The surface that this binder covers on the ATP-dependent Clp protease proteolytic subunit of Alphaproteobacteria is assembled from helices, strands and loops. It draws on widely separated parts of the chain and mixes aromatic, aliphatic and charged side chains.

The target's sequence is: MIGRIKADGEDPRAKRPGALPVPHRRNVSAYTPPPVIDRWNADAAGVQAVEYGDNVITMFGPIGEDFWTGEGVTAKRVTAQLRGIGARPVEVHINSFGGDMFEGLAVYNVLREHPYDITIKVMGIAASAASIITMAGNRVEIGAGSFIMIHNCSVMAGGNRNDFLEMAAFLEPFDRAMADVYAERTGIDAKAISKMMDDETYLSGAAAVEKGFADAIMAAEKTKVDEKAKAADHTVNELRAMELQLVASGMSRTDARDRINKIKGTPGAAHEESTPGAALDTDDVRSAAPKAGDFDWSSLAGLAAVIRS

The starting design is a 72-residue helical minibinder: MSPKTKKKAMKLLDAFEERMEKILKQFHKDMRNASGRKNEIEIFEQFRKDMEDAGYDFLDKVEDVLEKAAKQ

Predicted structure:
Amino acid sequence: MIGRIKADGEDPRAKRPGALPVPHRRNVSAYTPPPVIDRWNADAAGVQAVEYGDNVITMFGPIGEDFWTGEGVTAKRVTAQLRGIGARPVEVHINSFGGDMFEGLAVYNVLREHPYDITIKVMGIAASAASIITMAGNRVEIGAGSFIMIHNCSVMAGGNRNDFLEMAAFLEPFDRAMADVYAERTGIDAKAISKMMDDETYLSGAAAVEKGFADAIMAAEKTKVDEKAKAADHTVNELRAMELQLVASGMSRTDARDRINKIKGTPGAAHEESTPGAALDTDDVRSAAPKAGDFDWSSLAGLAAVIRS
Amino acid sequence: MSPKTKKKAMKLLDAFEERMEKILKQFHKDMRNASGRKNEIEIFEQFRKDMEDAGYDFLDKVEDVLEKAAKQ
């Protein structure tokens, strides 16, 4: 059943970086990316490869469940997908700006525990939480025009100076463990990795391979825009912005969401303002989703490889 | 490819990769400051256009280097 046995560490899991800590506290959650990027990832979910196998997990869009839409990549969903695929190698296709970093750590751990080969394919961007998930693979392939971005765990800062100091101390072990995972994957010294994370380093496909974050440039893949993919509702974007403002003022995410839900239940101005005018304005933004473009990144990657050879 | 031609092409490749990194970094900053869905789409489409422009510029410059080398 486990067929990919090498000299030492026959289990494919032995070739992967080590496990990451995941918070046990119910009321602690890191929400790291700007909410705008999370909504862009939901819109990009309409881009699919034309020919997927039944052993493929796609991570197109935000990491972590979006409270307002219920969409997103979660450890529970990945666990269920792995169970459905069963005892065999898995491909994971990633195009994500990230999301909830702690959900990303959980997804990373779920993937790394799969006892068969995992191939990761970065098909645009693997940023933030998505970049750590990428490290769970036995083999990582990246599109020539694709990017990996690494950075520290970040939080929406709310509260006084003591709250910031406590949160920084809480996050430090996770940042250190992530740096060790990147270092193990790349062979780069952990201190240099930590500096790259502090600098929010973006790596092009070629640079990602050169530095060891990816193993190879991915062959060109045709993608088809999924016409059923819908742009996120304008109203949902406004609700997300309100949540972030309340959290920035020191409110927990749970309390902020409860507060906003109570406001939605009250007849009034917010109801009027968000529905008729917003809908008319969004109609001017034809399709509500960005186009994928048609530039031949595969040909460019081939040329780059020749130049470097 | 001659060593001289390869050195020129490598410089162009390095410059192209640096340009892409700057474009992506600017995109991240713009998205953090975006206001509303219309602005988000505008920022992403500008990012895609900037990346494609960088790609076309790189390909044009490498082609020029190769054509000049072939005429010598």

All structures and outcomes here are computed predictions, with no affinity measurement behind them. Each candidate is made from the best design so far, the incumbent, and compared with it. Changes always refer to binder residues.

The thing to know about Leu24→Val/Glu40→Lys is that it leaves the predicted interaction about where it was. The pair shortens a hydrophobic side chain in the first helix and reverses a charge in the second. Neither this candidate nor the starting design settles reliably on the target, so contacts offer no explanation.

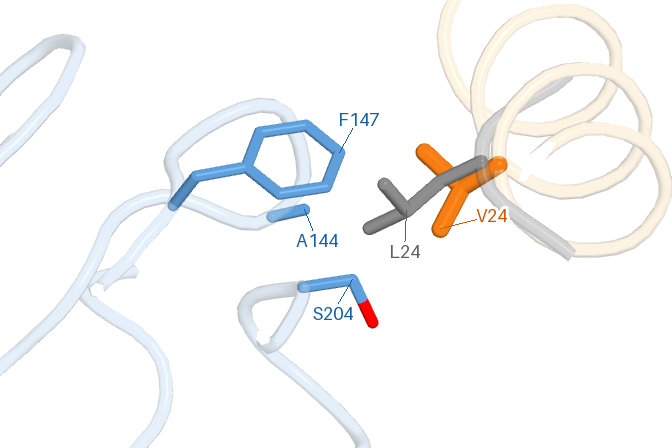
Leu24→Val is shown with target Ala144, Phe147 and Ser204, with the old side chain gray, the new one orange and target residues blue. Each close-up shows one of several predicted models, with close polar atoms joined by dashes; some don't hold up in repeat predictions, and the text doesn't count them.

It seems that Glu40→Phe, when placed in the incumbent, is inconsequential for modelled binding. An aromatic ring replaces a carboxylate on the second helix, and the binder's placement remains uncertain.

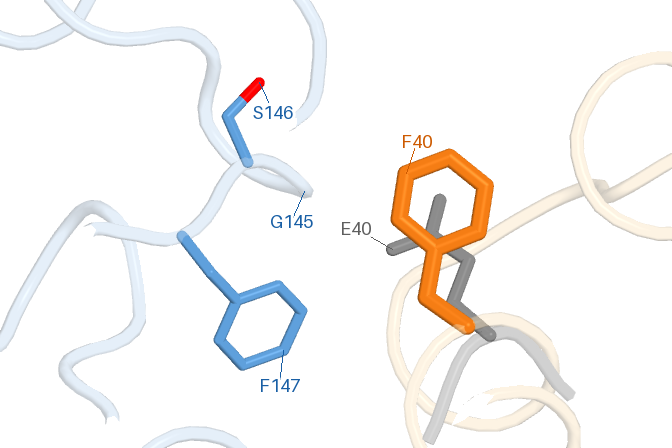
Glu40→Phe is shown with target Gly145, Ser146 and Phe147.

With Arg37→Ser/Glu45→Lys, predicted affinity holds. The second helix loses a positive charge at one site and trades negative for positive at another, without acquiring a well-defined position on the target.

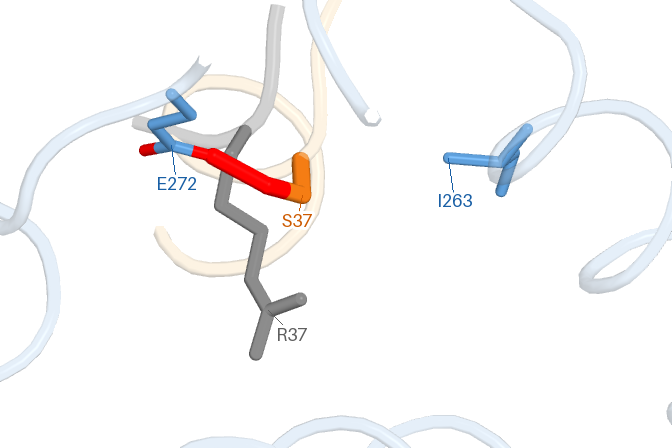
Arg37→Ser appears with target Ile263 and Glu272.

The interaction made by the Arg37→Ser/Arg48→Phe candidate keeps roughly the computed strength of the incumbent. Removing both arginines makes the second helix less basic and more hydrophobic, but no dependable partner emerges for either new residue.

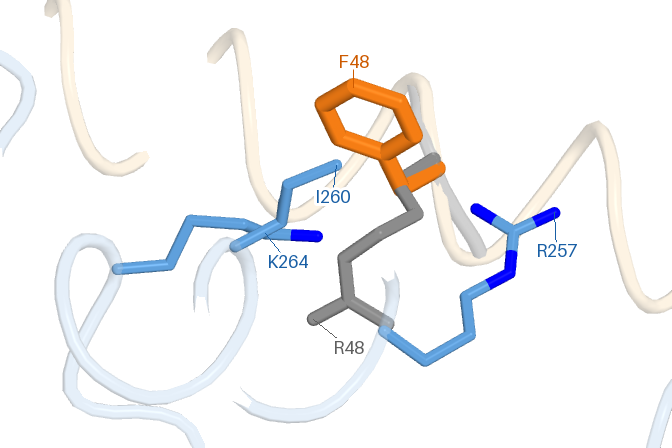
Arg48→Phe is drawn with target Arg257, Ile260 and Lys264.

Introducing Glu40→Ser is expected to leave binding much as it is. The original glutamate has no assignable partner, and the small serine makes no lasting contact with the target.

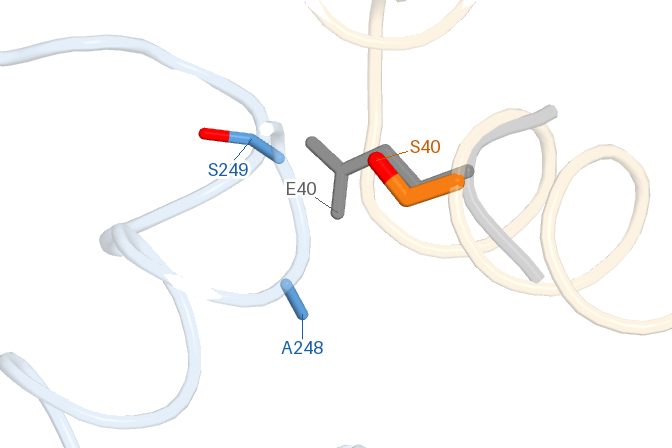
Glu40→Ser is shown with target Ala248 and Ser249.

In the Leu59→Ile candidate, predicted recognition of the target is about equal to the incumbent's. This second-helix side chain stays hydrophobic while its branch moves closer to the backbone. The docking is unresolved with either isomer.

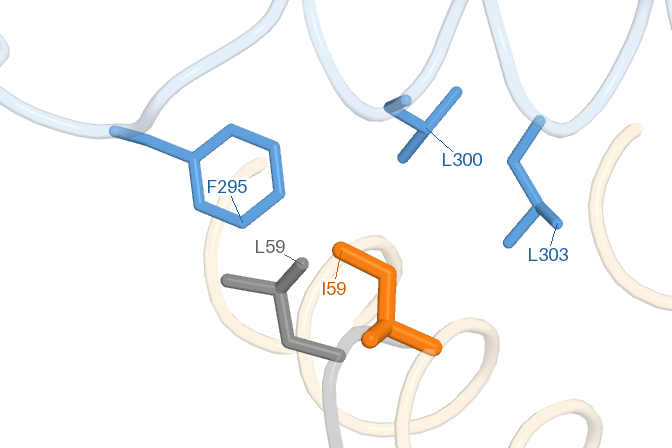
Leu59→Ile appears with target Phe295, Leu300 and Leu303.

The thing to know about His28→Val/Arg48→Phe is that it scarcely alters the modelled interaction. Each helix exchanges a polar residue for a nonpolar one, yet the added hydrophobic surface finds no definite place on the target.

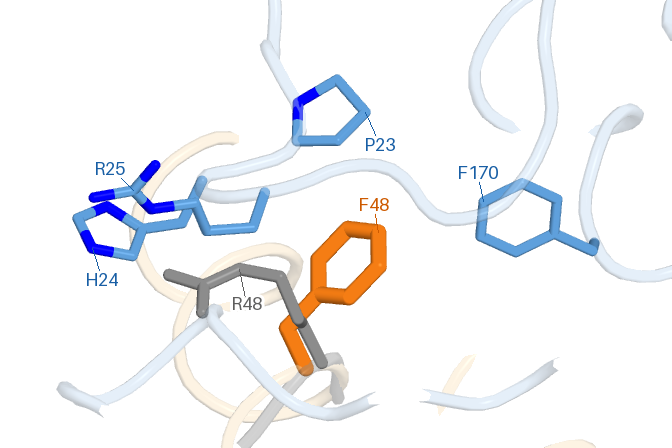
Arg48→Phe is drawn with target Pro23, His24, Arg25 and Phe170.

Placed in the incumbent, Leu13→Gly/Glu40→Ala is unfavorable to predicted binding. Neither complex is defined well enough to reveal a lost contact. Glycine removes a hydrophobic side chain and tends to destabilize helices, so the first helix may suffer. The tolerance of position 40 so far supports that inference, although the two changes are not tested apart. The starting design remains the incumbent.

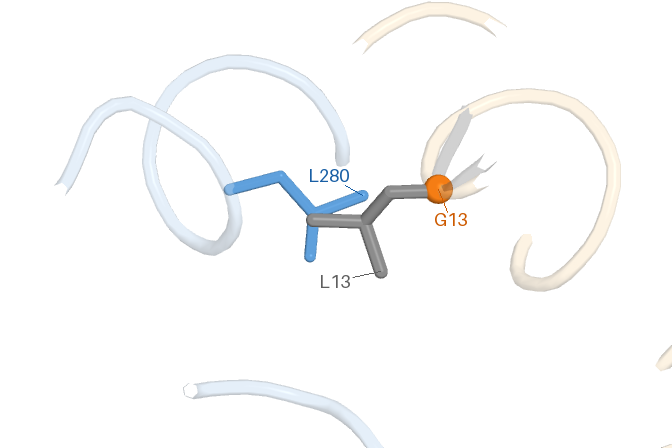
Leu13→Gly is shown with target Leu280.

After Leu24→Phe/Arg37→Tyr, computed affinity stays about level. Both helices gain an aromatic ring, a group that can bury much surface when it meets a matching patch. Here the binder's orientation is still too uncertain to identify one.

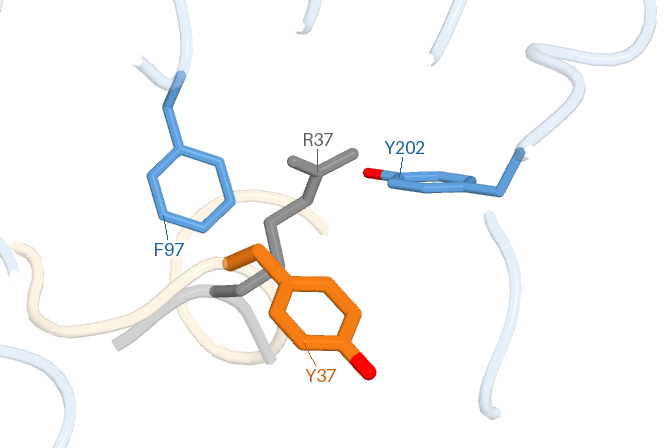
Arg37→Tyr appears with target Phe97 and Tyr202.

The interaction made by the Glu21→Ile/Glu63→Gln candidate gains greatly in predicted strength over the incumbent. Where neither glutamate had an identifiable partner, the binder now takes a defined position. Ile21 in its first helix rests against target Phe147 and Tyr202, both on strands, while Gln63 in its second helix meets target Leu244 on a helix.

Burying a carboxylate against nonpolar groups strips away its water with little compensation. Isoleucine offers the aromatic rings a hydrocarbon surface, and glutamine keeps glutamate's reach without its charge. Either or both could account for the gain, and they are carried forward together in the new incumbent.

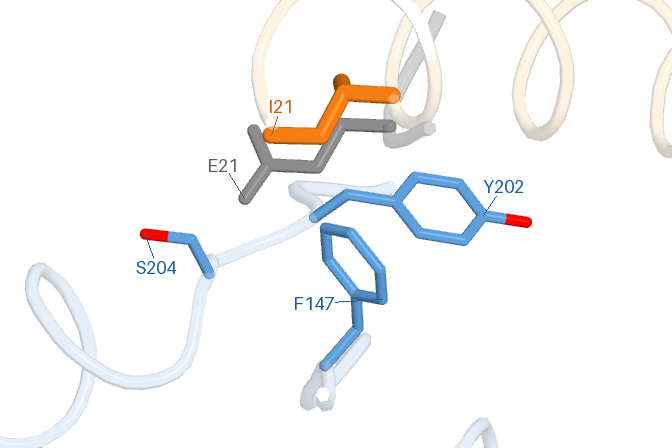
Glu21→Ile is drawn with target Phe147, Tyr202 and Ser204.

Introducing Met51→Arg is predicted to raise binding. Methionine at this second-helix position lies against target Trp297. Arginine keeps that contact, reaches target Trp40 and donates a hydrogen bond to the backbone of target Ala44. Its long stem and flat, charged tip suit tryptophan rings and a backbone carbonyl alike, which plausibly explains the advantage.

Elsewhere, binder Glu52, Phe58 and Leu59 pick up target Ala292, Leu303 and Leu244, respectively, while binder Phe44 leaves target Ile37. Arg51 joins the incumbent.

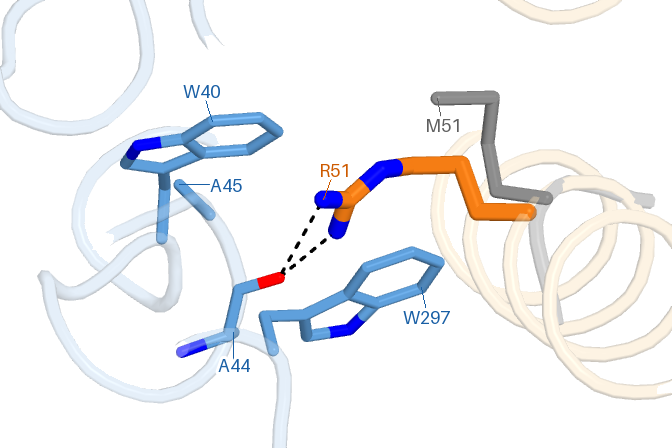
Met51→Arg is shown with target Trp40, Ala44, Ala45 and Trp297.

In the Glu67→Val candidate, modelled recognition is on a par with the incumbent's. Near the end of the second helix, glutamate forms a salt bridge with target Arg253. Valine still touches that arginine but cannot pair with its charge. Binder Glu52 also parts from target Ala292, and binder Leu59 and Gln63 from target Leu244. The contacts do not explain why these losses cost so little, though a salt bridge open to water is often worth little. The change is not kept.

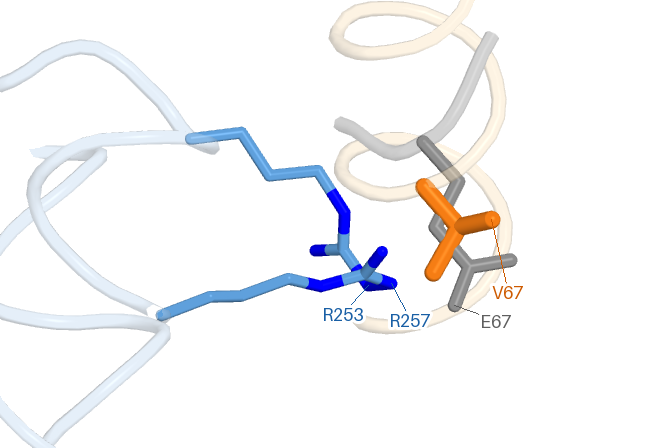
Glu67→Val appears with target Arg253 and Arg257.

The thing to know about Glu40→Arg/Arg48→Gln is that it severely weakens the predicted interaction. In the incumbent's second helix, Glu40 sits against target Pro34 and Val36, and Arg48 grazes target Gly293. The new Arg40 instead lies against target Arg39, and Gln48 has no persistent partner. The whole binder shifts: its Met1, Phe47 and Leu59 lose target Ala248, Trp40 and Leu244, respectively, although its Val62 gains target Leu303.

Bringing a positive charge close to target Arg39 may be the difficulty, but the paired changes leave this unproven. Lysine at position 40 passes without penalty in an earlier candidate, perhaps because that binder has no settled interface to disturb. The incumbent stands.

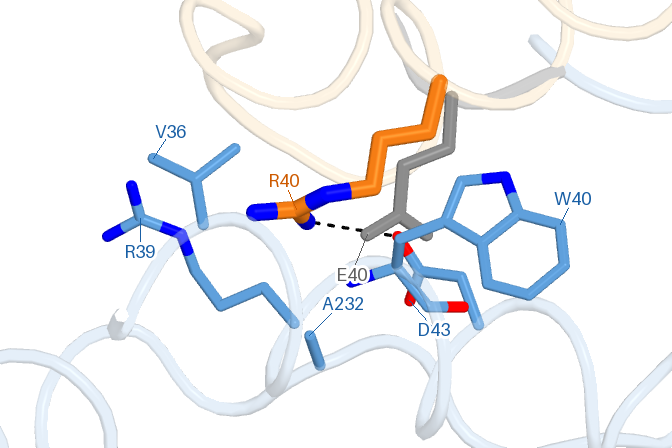
Glu40→Arg is drawn with target Val36, Arg39, Trp40 and Asp43.

As a result of Arg32→Trp, computed affinity decreases sharply. Arg32 in the first helix forms a salt bridge with target Glu200. Tryptophan gives this up and lies against target Pro35, Val36 and Arg39, with a backbone hydrogen bond to the last of these.

The binder moves as well. Its Met10, Met20 and Phe44 find new partners, but its Met1, Glu17 and Glu40 lose their packing against target Ala248, Ser204 and Pro34, respectively. The salt bridge probably helps hold the binder in register, and the large ring may also favor a competing arrangement. Arg32 is retained.

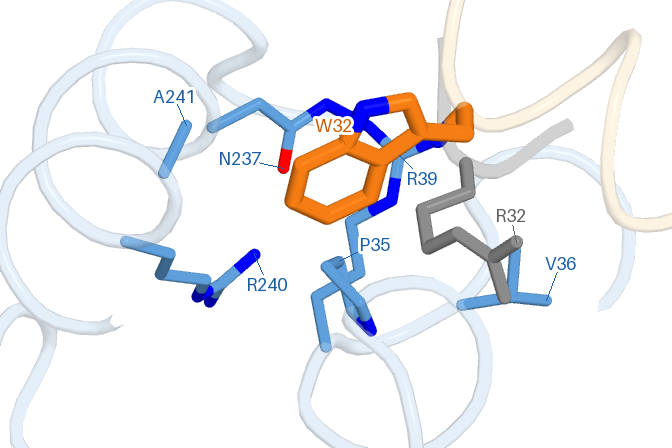
Arg32→Trp is shown with target Pro35, Val36, Arg39 and Arg240.

The interaction made by the Ile41→Glu/Arg48→Gln candidate gains predicted strength over the incumbent. Both original second-helix residues only brush the target, Ile41 at Val36 and Arg39, and Arg48 at Gly293. Now Glu41 forms a salt bridge with target Arg39, and Gln48 makes a hydrogen bond to target Asp43. Binder Met1 also reaches target Ile307.

Turning marginal contacts into matched polar pairs is the likely benefit, although neither change can claim it alone. Gln48 also occurs in the much poorer candidate with Arg40, so it is no guarantee of a gain. Both changes are kept.

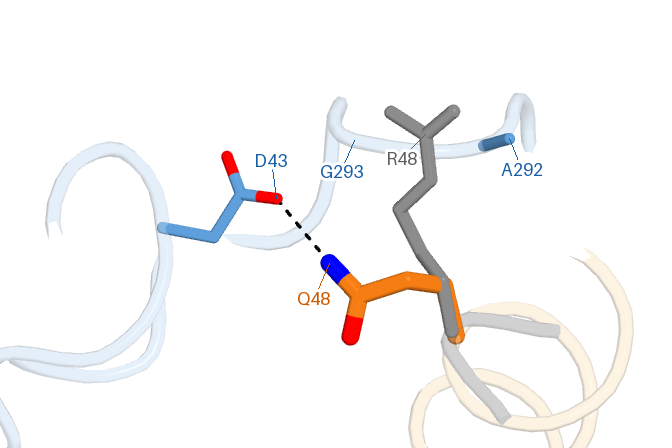
Arg48→Gln appears with target Asp43, Ala292 and Gly293.

The best design of the series carries Glu21→Ile/Ile41→Glu/Arg48→Gln/Met51→Arg/Glu63→Gln. It ranks far above the start in predicted binding, and its interface is modelled with confidence.

Its sequence is: MSPKTKKKAMKLLDAFEERMIKILKQFHKDMRNASGRKNEEEIFEQFQKDREDAGYDFLDKVQDVLEKAAKQ

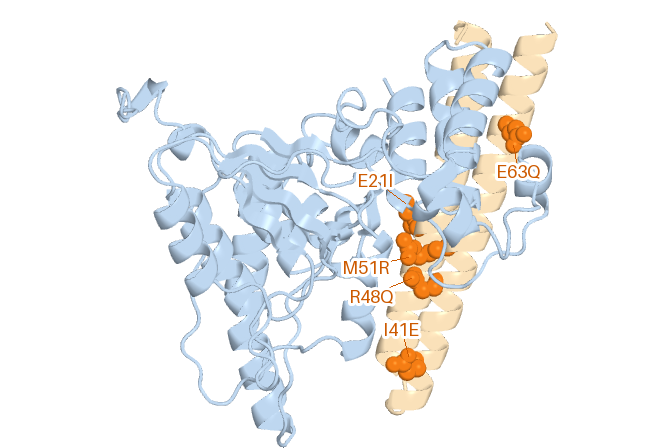
The final complex shows the target in pale blue and the binder in pale orange, with side chains that differ from the start as orange spheres.

On this target, the predictions favor hydrophobic contact along both binder helices, supported by complementary polar groups. The largest gain comes with an aliphatic residue at position 21, facing target Phe147 and Tyr202, together with a neutral amide at 63, which in the final model touches target Leu244 and hydrogen-bonds to Arg240. Arginine is favored at 51, against target Trp40 and Trp297, and at 32, opposite target Glu200. An acid at 41 and an amide at 48 together suit target Arg39 and Asp43.

Other preferences are read from the final model alone. Binder Leu24 nestles among target Phe97, Ile125, Phe147 and Tyr202, and binder Phe44 and Phe47 meet target Trp40. Nonpolar binder residues at 13, 16, 58, 59, 62 and 66 cover the target helices bearing Leu244, Leu300 and Ile307. Binder acids at 14 and 17 pair with target Arg308, and those at 60 and 64 with target Arg240 and Arg286.

The predictions advise against keeping glutamates at both 21 and 63, placing tryptophan at 32, combining arginine at 40 with glutamine at 48, and combining glycine at 13 with alanine at 40. They give little reward for hydrophobicity as such, favoring it where it meets a nonpolar patch and preserves the charge pairs that appear to orient the binder.